# Side-chain replacements in a minibinder against a Rhizophagus ubiquitin-like domain-containing protein

The target is a ubiquitin-like domain-containing protein from Rhizophagus.

Target sequence: MTEITLNCLIVPIGKLMNIPCIKVMQSITFYKASTYRELETVIQSRLGVPFNKIPLKFCIIQAESGIEKEMDGYDTFDEIFTSTEEPKAEHFHITVYPQSE

Starting binder sequence: MRRSSRKARKALDKRMRRAEGLLSSNDSSLSSQKGALGMFIDILSDFDDDDSDVKQARRYLRFIRRQARKNPPRLRTLARAQARWLRDIMSQ

A model of the two together, with the target as the first chain:
């Protein structure tokens, strides 16, 4: 079971506008077999009340291009991070937005 | 002070598009990324100082600047997040 550390940036727009600045950067370590929904649960928990029930959307920041790609087509981090290359600790890997509907 | 006039909003959007363009490529230089951040500072300076959303955006801009100084490879992503926040404020 392989662990992965993801540096997430929470973009404080919409329902997330008033989150404290110190919470916008979240470093989270998961097993690669973990689901994308487990990431949502952890981030919601770290944001706390009243932000803990706001649905979230995630984008992967592609290492080479820097282009953000929505995660909604994936079930686990194994599907996203298929190479043996570790994400670079100095970069952000995920951006987090409120789910707009 | 810039307000929601049609001309002022159009000029603001043009400034935003220029700043966002400096961040569009992962190959953008650190100098271009710092330039975009400077443009966001200038754009915010035209907003109402007493607006609570503007005060919050300025606090986040200062926070982002500190984080980017600690870790320059994060600057592009932080600056792009700032752009999205400014866009959110602009849209009301």

All structures and outcomes here come from computational prediction, and none has been measured experimentally.

## Round 1. Positions 74, 76 and 78

Changing the binder's R to H at position 74, R to Y at position 76 and L to I at position 78 has a strongly negative predicted effect. All three lie in helix 4. R74 hydrogen-bonds to the backbone of target A89 and E90, whereas H74, in a shifted pose, meets target I61 and G66. I78 trades target F92 for V11 and P12, and position 76 stays peripheral. The lost hydrogen bonds are a plausible cause, though no replacement is isolated. The starting sequence remains the working design.

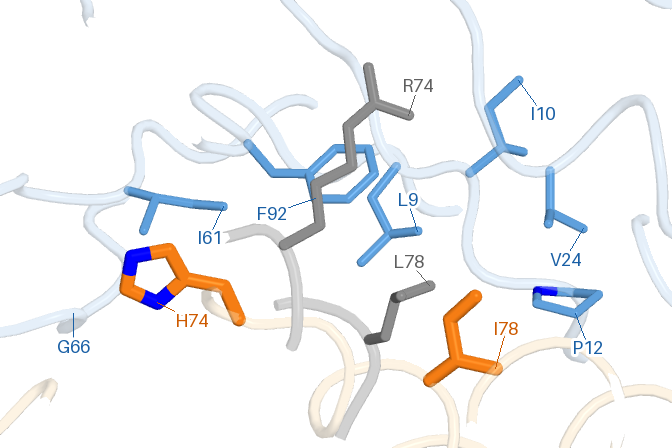
R to H at position 74 and L to I at position 78 near target L9, I61, G66 and F92, with the old binder overlaid on the new pose (old side chains gray, new ones orange, target residues blue). The close-ups each come from a single predicted structure, whose polar contacts are dashed; a bond that most other predictions lack is treated as absent in the text.

## Round 2. Positions 73 and 88

With P to A at position 73 and D to Y at position 88, the binder outperforms the working design in silico. In helix 4, A73 keeps contact with target E90 but gives up H91. Y88 loses the aspartate's hydrogen bond to the backbone of target G14 and instead covers I13, G14 and M17. A ring may suit this largely nonpolar loop better than a charge does, although either replacement could be responsible. Both are carried forward.

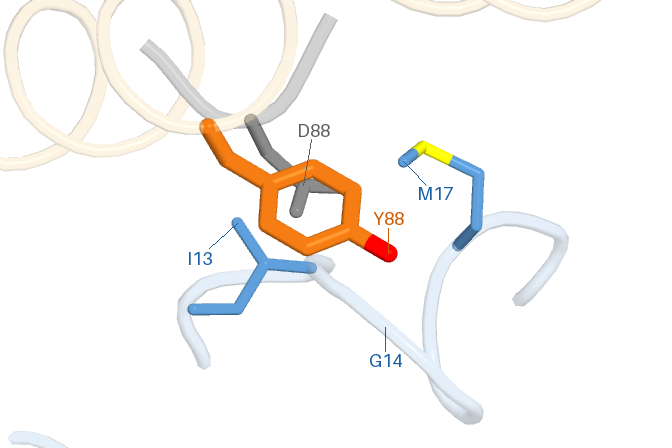
D to Y at position 88, beside target I13, G14 and M17.

## Round 3. Position 67

The predicted effect of Q to E at position 67 is neutral. Both side chains reach from helix 3 to target M25, so the added charge appears to find no new partner. The working design keeps glutamine.

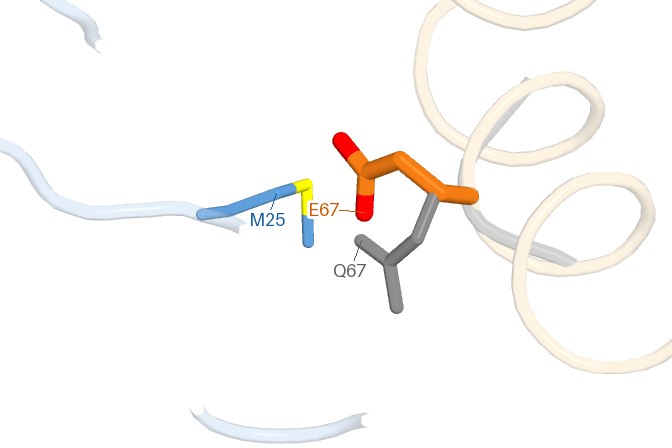
Q to E at position 67, next to target M25.

## Round 4. Positions 67, 73 and 88

A variant with Q to I at position 67, A to L at position 73 and Y to F at position 88 underperforms badly in silico. I67 still touches target M25, L73 adds target H91, and F88 covers the same loop residues as tyrosine. The contacts do not explain this large loss, and the replacements are discarded.

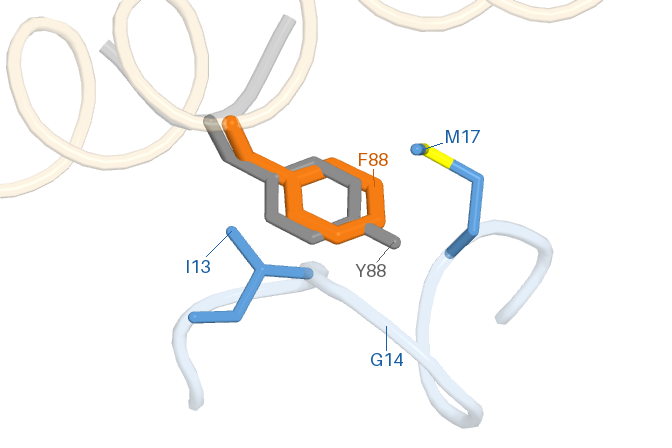
Y to F at position 88, with target I13, G14 and M17.

## Round 5. Positions 63, 67 and 80

For F to V at position 63, Q to F at position 67 and R to N at position 80, the predicted effect is sharply negative. F63 in helix 3 spans a hydrophobic patch of target C21, I22, V24 and M25, which the shorter valine only grazes. N80 loses the arginine's hydrogen bond to the backbone of target G66. These losses probably outweigh the new contact between F67 and target F92. None of the three is kept.

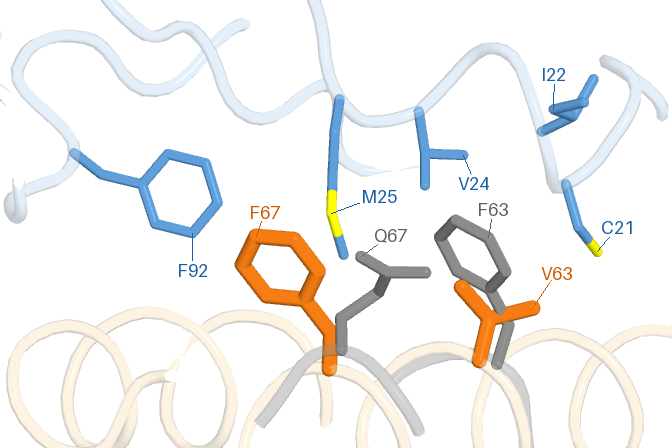
F to V at position 63 and Q to F at position 67, with target C21, I22, V24, M25 and F92.

## Round 6. Positions 56, 74 and 85

Together, Q to Y at position 56, R to Y at position 74 and W to F at position 85 have a positive predicted effect. Y56 in helix 3 preserves a hydrogen bond to the backbone of target I19 while adding contact with P12, M17, N18 and C21. Y74 gives up a hydrogen bond to target E90 and lies against M25, E90, H91 and F92. F85 retains the tryptophan's partners, target P12, I13 and M17, and binder Y88 gains a hydrogen bond to target G14. Broader coverage may explain the gain, and all three enter the working design.

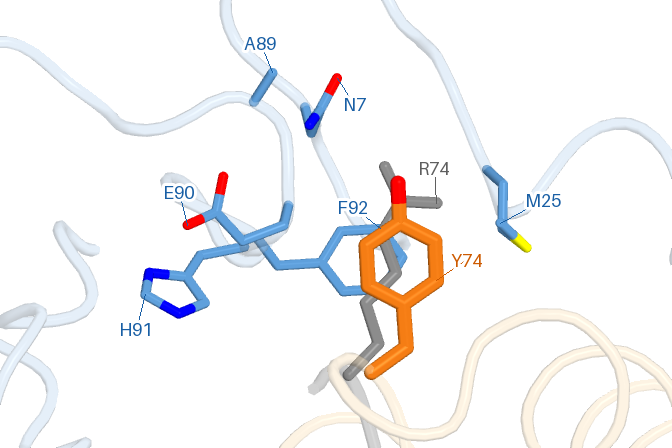
R to Y at position 74, among target M25, A89, E90, H91 and F92.

## Round 7. Positions 56, 74 and 88

Changing Y to W at position 56, Y to H at position 74 and Y to L at position 88 makes the binder underperform severely in silico. It cannot be placed reliably on the target, so its new contacts are unknown. Disturbing the hydrogen bonds from binder Y56 and Y88 to target I19 and G14 is one possible cause. The working design is unchanged.

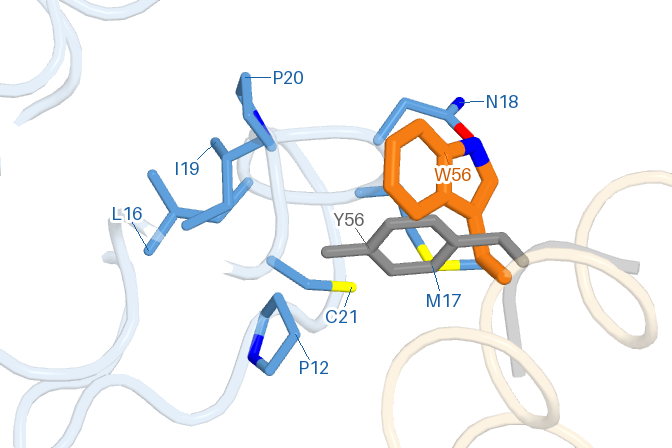
Y to W at position 56, overlaid on the earlier design's pose near target P12, M17, N18 and I19.

## Round 8. Positions 81 and 85

The pairing of A to V at position 81 with F to V at position 85 performs on a par with the working design in silico. V81 reaches target V11 as well as L9, while V85 keeps target P12 but loses I13 and M17. Added bulk on one turn of helix 4 may offset its removal from the next. Neither valine is adopted.

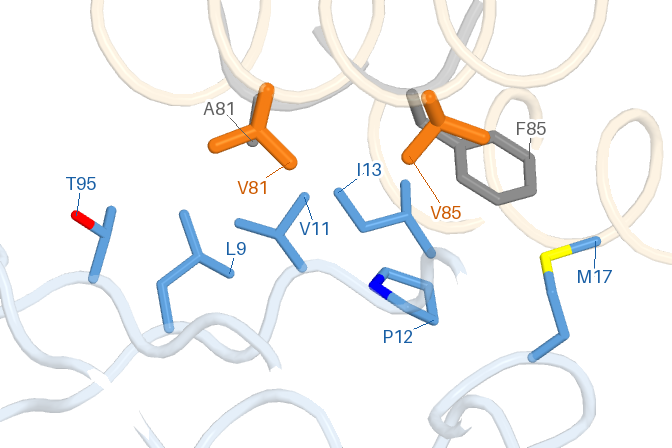
A to V at position 81 and F to V at position 85, facing target L9, V11, P12, I13 and M17.

## Round 9. Positions 56 and 67

The predicted effect of Y to V at position 56 with Q to F at position 67 is strongly negative. No dependable pose emerges. Valine is probably too short to replace the tyrosine's contacts with target P12, M17, N18 and C21, but F67 also appears in the loss of round 5 and may contribute. Both are dropped.

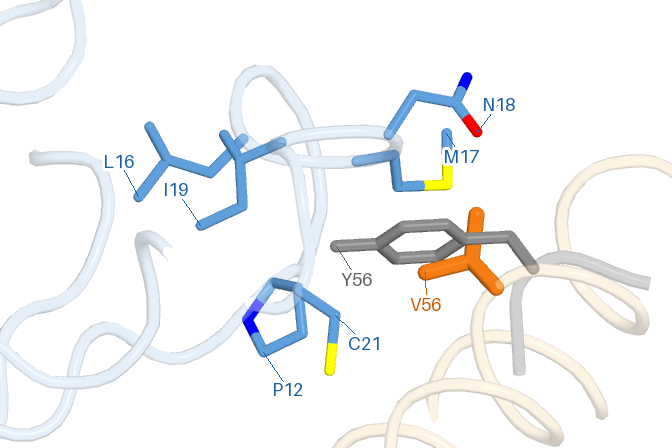
Y to V at position 56, with target P12, M17, N18, I19 and C21.

## Round 10. Positions 84 and 85

Introducing R to E at position 84 and F to M at position 85 leaves the prediction essentially unchanged. R84 forms a salt bridge with target E68 and a hydrogen bond with Y97, whereas E84 rests against target V11. M85 holds target P12 and I13 but loses M17. Tolerance of a charge reversal suggests that the salt bridge is dispensable, at least in this pairing. The working design retains R84 and F85.

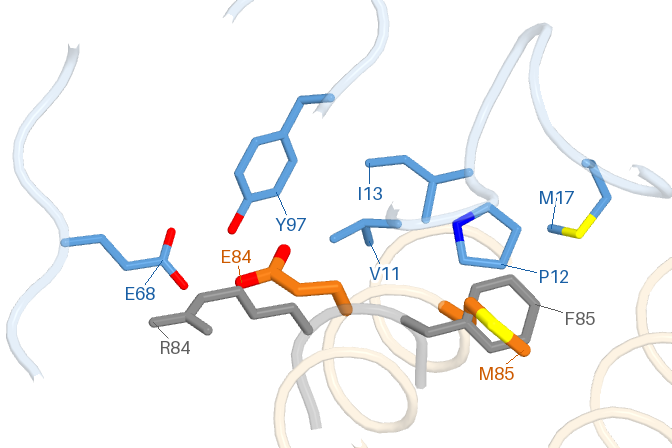
R to E at position 84 and F to M at position 85, near target V11, P12, I13, M17, E68 and Y97.

## Round 11. Positions 59 and 60

With R to V at position 59 and Y to M at position 60, the binder underperforms by a wide margin in silico. Its placement is too uncertain to assign contacts. In the working design, Y60 sits against target P12 and V24, while R59 only brushes target N18 and C21. Losing the ring may matter, as may valine's poor suitability for a helix, but the two are not separated. Neither replacement is retained.

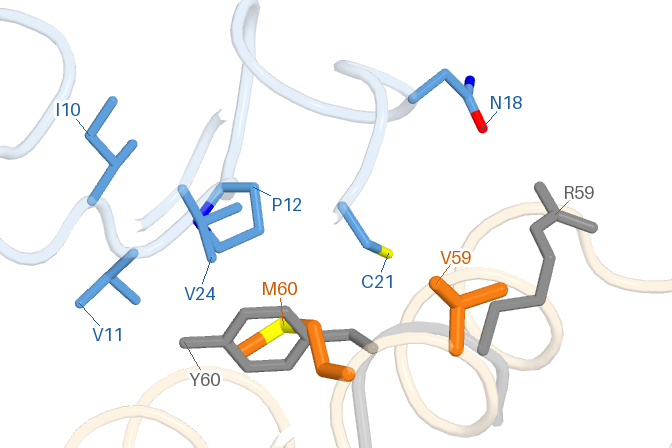
R to V at position 59 and Y to M at position 60, overlaid on the earlier design's pose near target P12, N18, C21 and V24.

## Round 12. Positions 56, 78 and 84

Combining Y to Q at position 56, L to V at position 78 and R to P at position 84 gives a large negative predicted effect. Q56 hydrogen-bonds to the backbone of target M17 and I19 but no longer covers P12, N18 or C21. V78 loses target L9, and P84 loses the polar links to target E68 and Y97. Since round 10 tolerates losing those links, reduced nonpolar contact or distortion of helix 4 by proline seems a likelier cause. The variant is set aside.

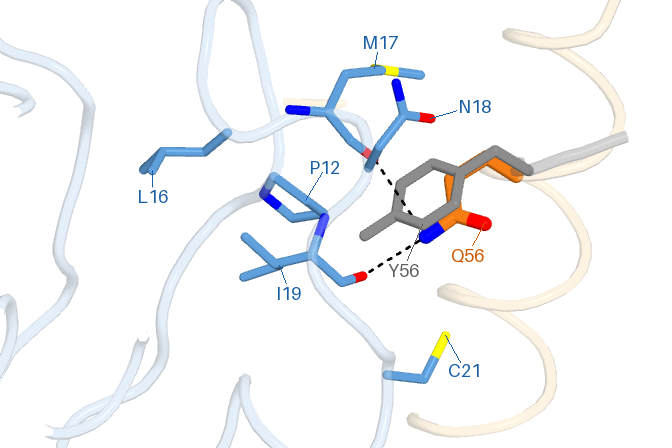
Y to Q at position 56, beside target P12, M17, N18, I19 and C21.

## Round 13. Positions 53 and 63

The variant carrying D to R at position 53 and F to L at position 63 underperforms heavily in silico. It yields no trustworthy pose. Before the change, D53 lies at the fringe of target M17, while F63 covers target C21, I22, V24 and M25. Leucine may fill that patch less well than a ring, though the charge reversal could also be at fault. The working design stands.

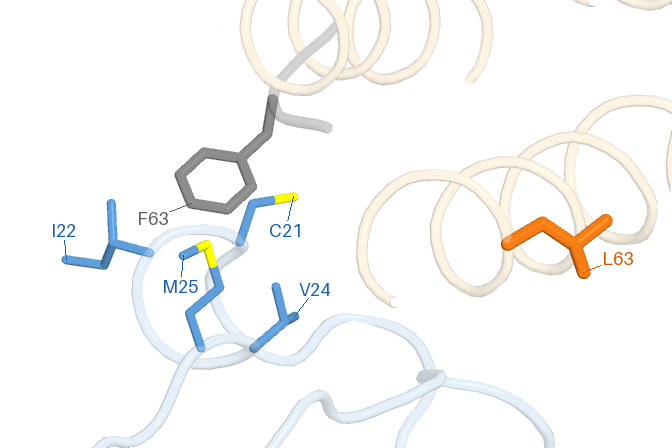
F to L at position 63, overlaid on the earlier design's pose with target C21, I22, V24 and M25.

## Round 14. Position 26

On its own, N to S at position 26 has no appreciable predicted effect. This binder loop residue loses its hydrogen bonds to the backbone of target E64 and S65, keeping only contact with S65. Binder R80 gains a hydrogen bond to target S65, which may compensate. Asparagine stays.

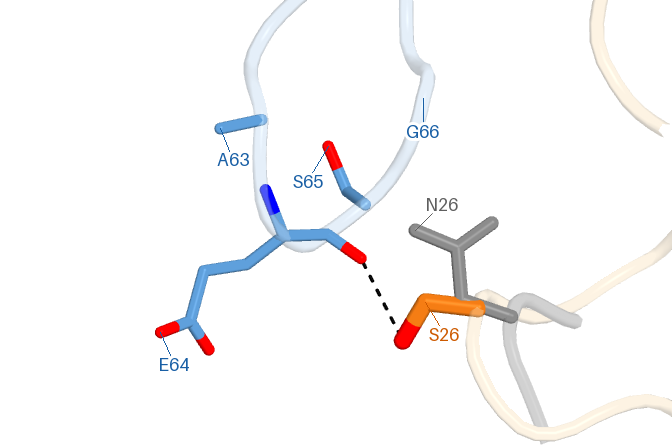
N to S at position 26, alongside target A63, E64, S65 and G66.

## Round 15. Positions 59, 60 and 63

A binder with R to K at position 59, Y to N at position 60 and F to Y at position 63 roughly matches the working design in silico. K59 and N60 both meet target C21, and the former tyrosine's contacts with target P12 and V24 disappear. Y63 still covers target C21, I22 and V24, though not M25. A ring at position 60 is thus not essential in this combination, which cautions against blaming round 11 on its loss alone. Nothing is carried forward.

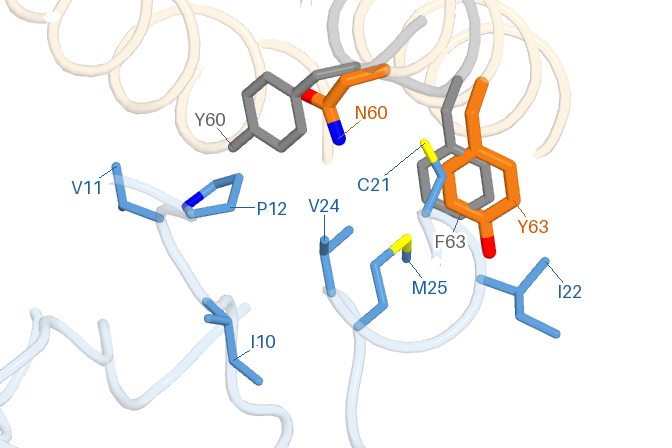
Y to N at position 60 and F to Y at position 63, with target P12, C21, I22, V24 and M25.

## Round 16. Position 74

The single replacement of Y to R at position 74 outperforms the working design in silico. The restored arginine gives up contact with target M25 and H91, keeps F92, and hydrogen-bonds to the backbone of A89 and E90. Binder Y60 also gains a hydrogen bond to the backbone of target I10. Arginine's long reach and hydrogen-bond donors appear to suit the target loop better than a broad ring, implying that the gain in round 6 comes from position 56, position 85 or both. R74 joins the working design.

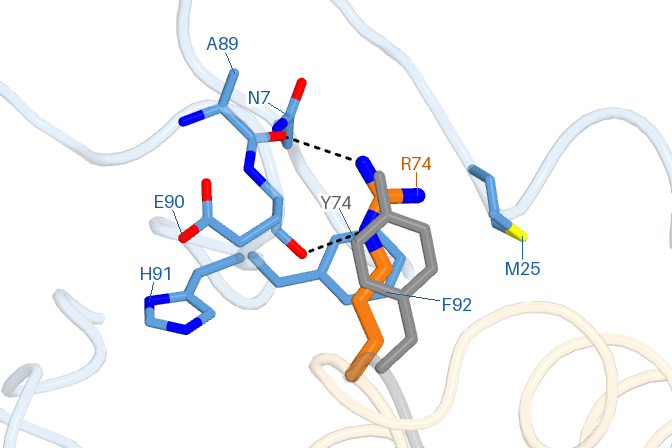
Y to R at position 74, among target M25, A89, E90, H91 and F92.

## Round 17. Positions 63 and 80

For F to Y at position 63 with R to Y at position 80, the predicted effect is negative. Y63 keeps the phenylalanine's partners, but Y80 merely leans on target G66 and loses the hydrogen bonds to the backbone of S65 and G66. Because Y63 is tolerated in round 15, position 80 is the likelier cause, although neither replacement is tested alone. Both are rejected.

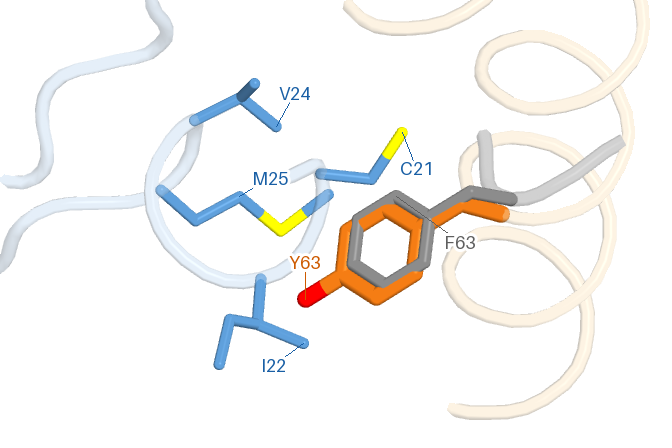
F to Y at position 63, against target C21, I22, V24 and M25.

## The resulting design and what the predictions favor

The best design overall is that of round 16: MRRSSRKARKALDKRMRRAEGLLSSNDSSLSSQKGALGMFIDILSDFDDDDSDVKYARRYLRFIRRQARKNPARLRTLARAQARFLRYIMSQ

It differs from the start by Q to Y at position 56, P to A at position 73, W to F at position 85 and D to Y at position 88. It far outperforms the starting binder in silico, and its interface is predicted with confidence.

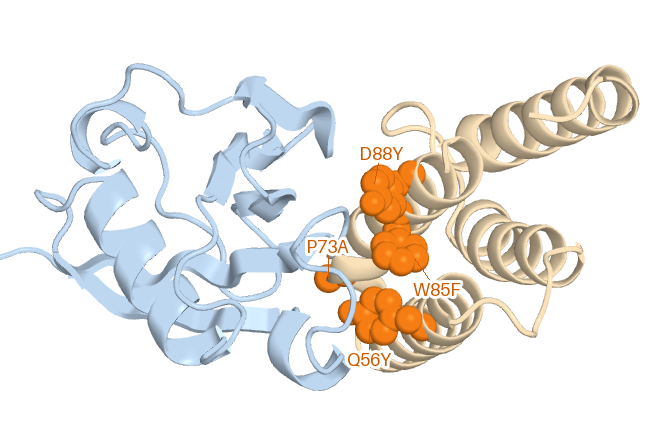
The final complex, with the target in pale blue, the binder in pale orange and the side chains that differ from the start as orange spheres.

The predictions favor a binder whose helices 3 and 4 cover the target's nonpolar surface with aromatic side chains. Tyrosines at binder positions 56 and 88 combine contact across the target loop from P12 to I19 with hydrogen bonds to its backbone. A ring at position 63 suits the patch of target C21, I22, V24 and M25. Leucine at position 78 bridges target L9 and F92, while position 85 accepts several nonpolar side chains in the combinations tried.

Where the target offers loop backbone near A89 and E90, the predictions favor arginine at binder position 74, the preference most directly supported by a single replacement. Arginine at position 80, facing target S65 and G66, appears useful on less direct evidence. Binder positions 26 and 84 can lose polar contacts at little predicted cost, and position 67 accepts glutamine or glutamate.

The predictions disfavor variants with smaller aliphatic residues at binder positions 56 or 63, histidine at 74, β-branched residues at 78, proline at 84 or bulky hydrophobic residues at 67. Each of these appears only alongside other replacements, so they are best avoided as likely risks whose individual effects remain uncertain.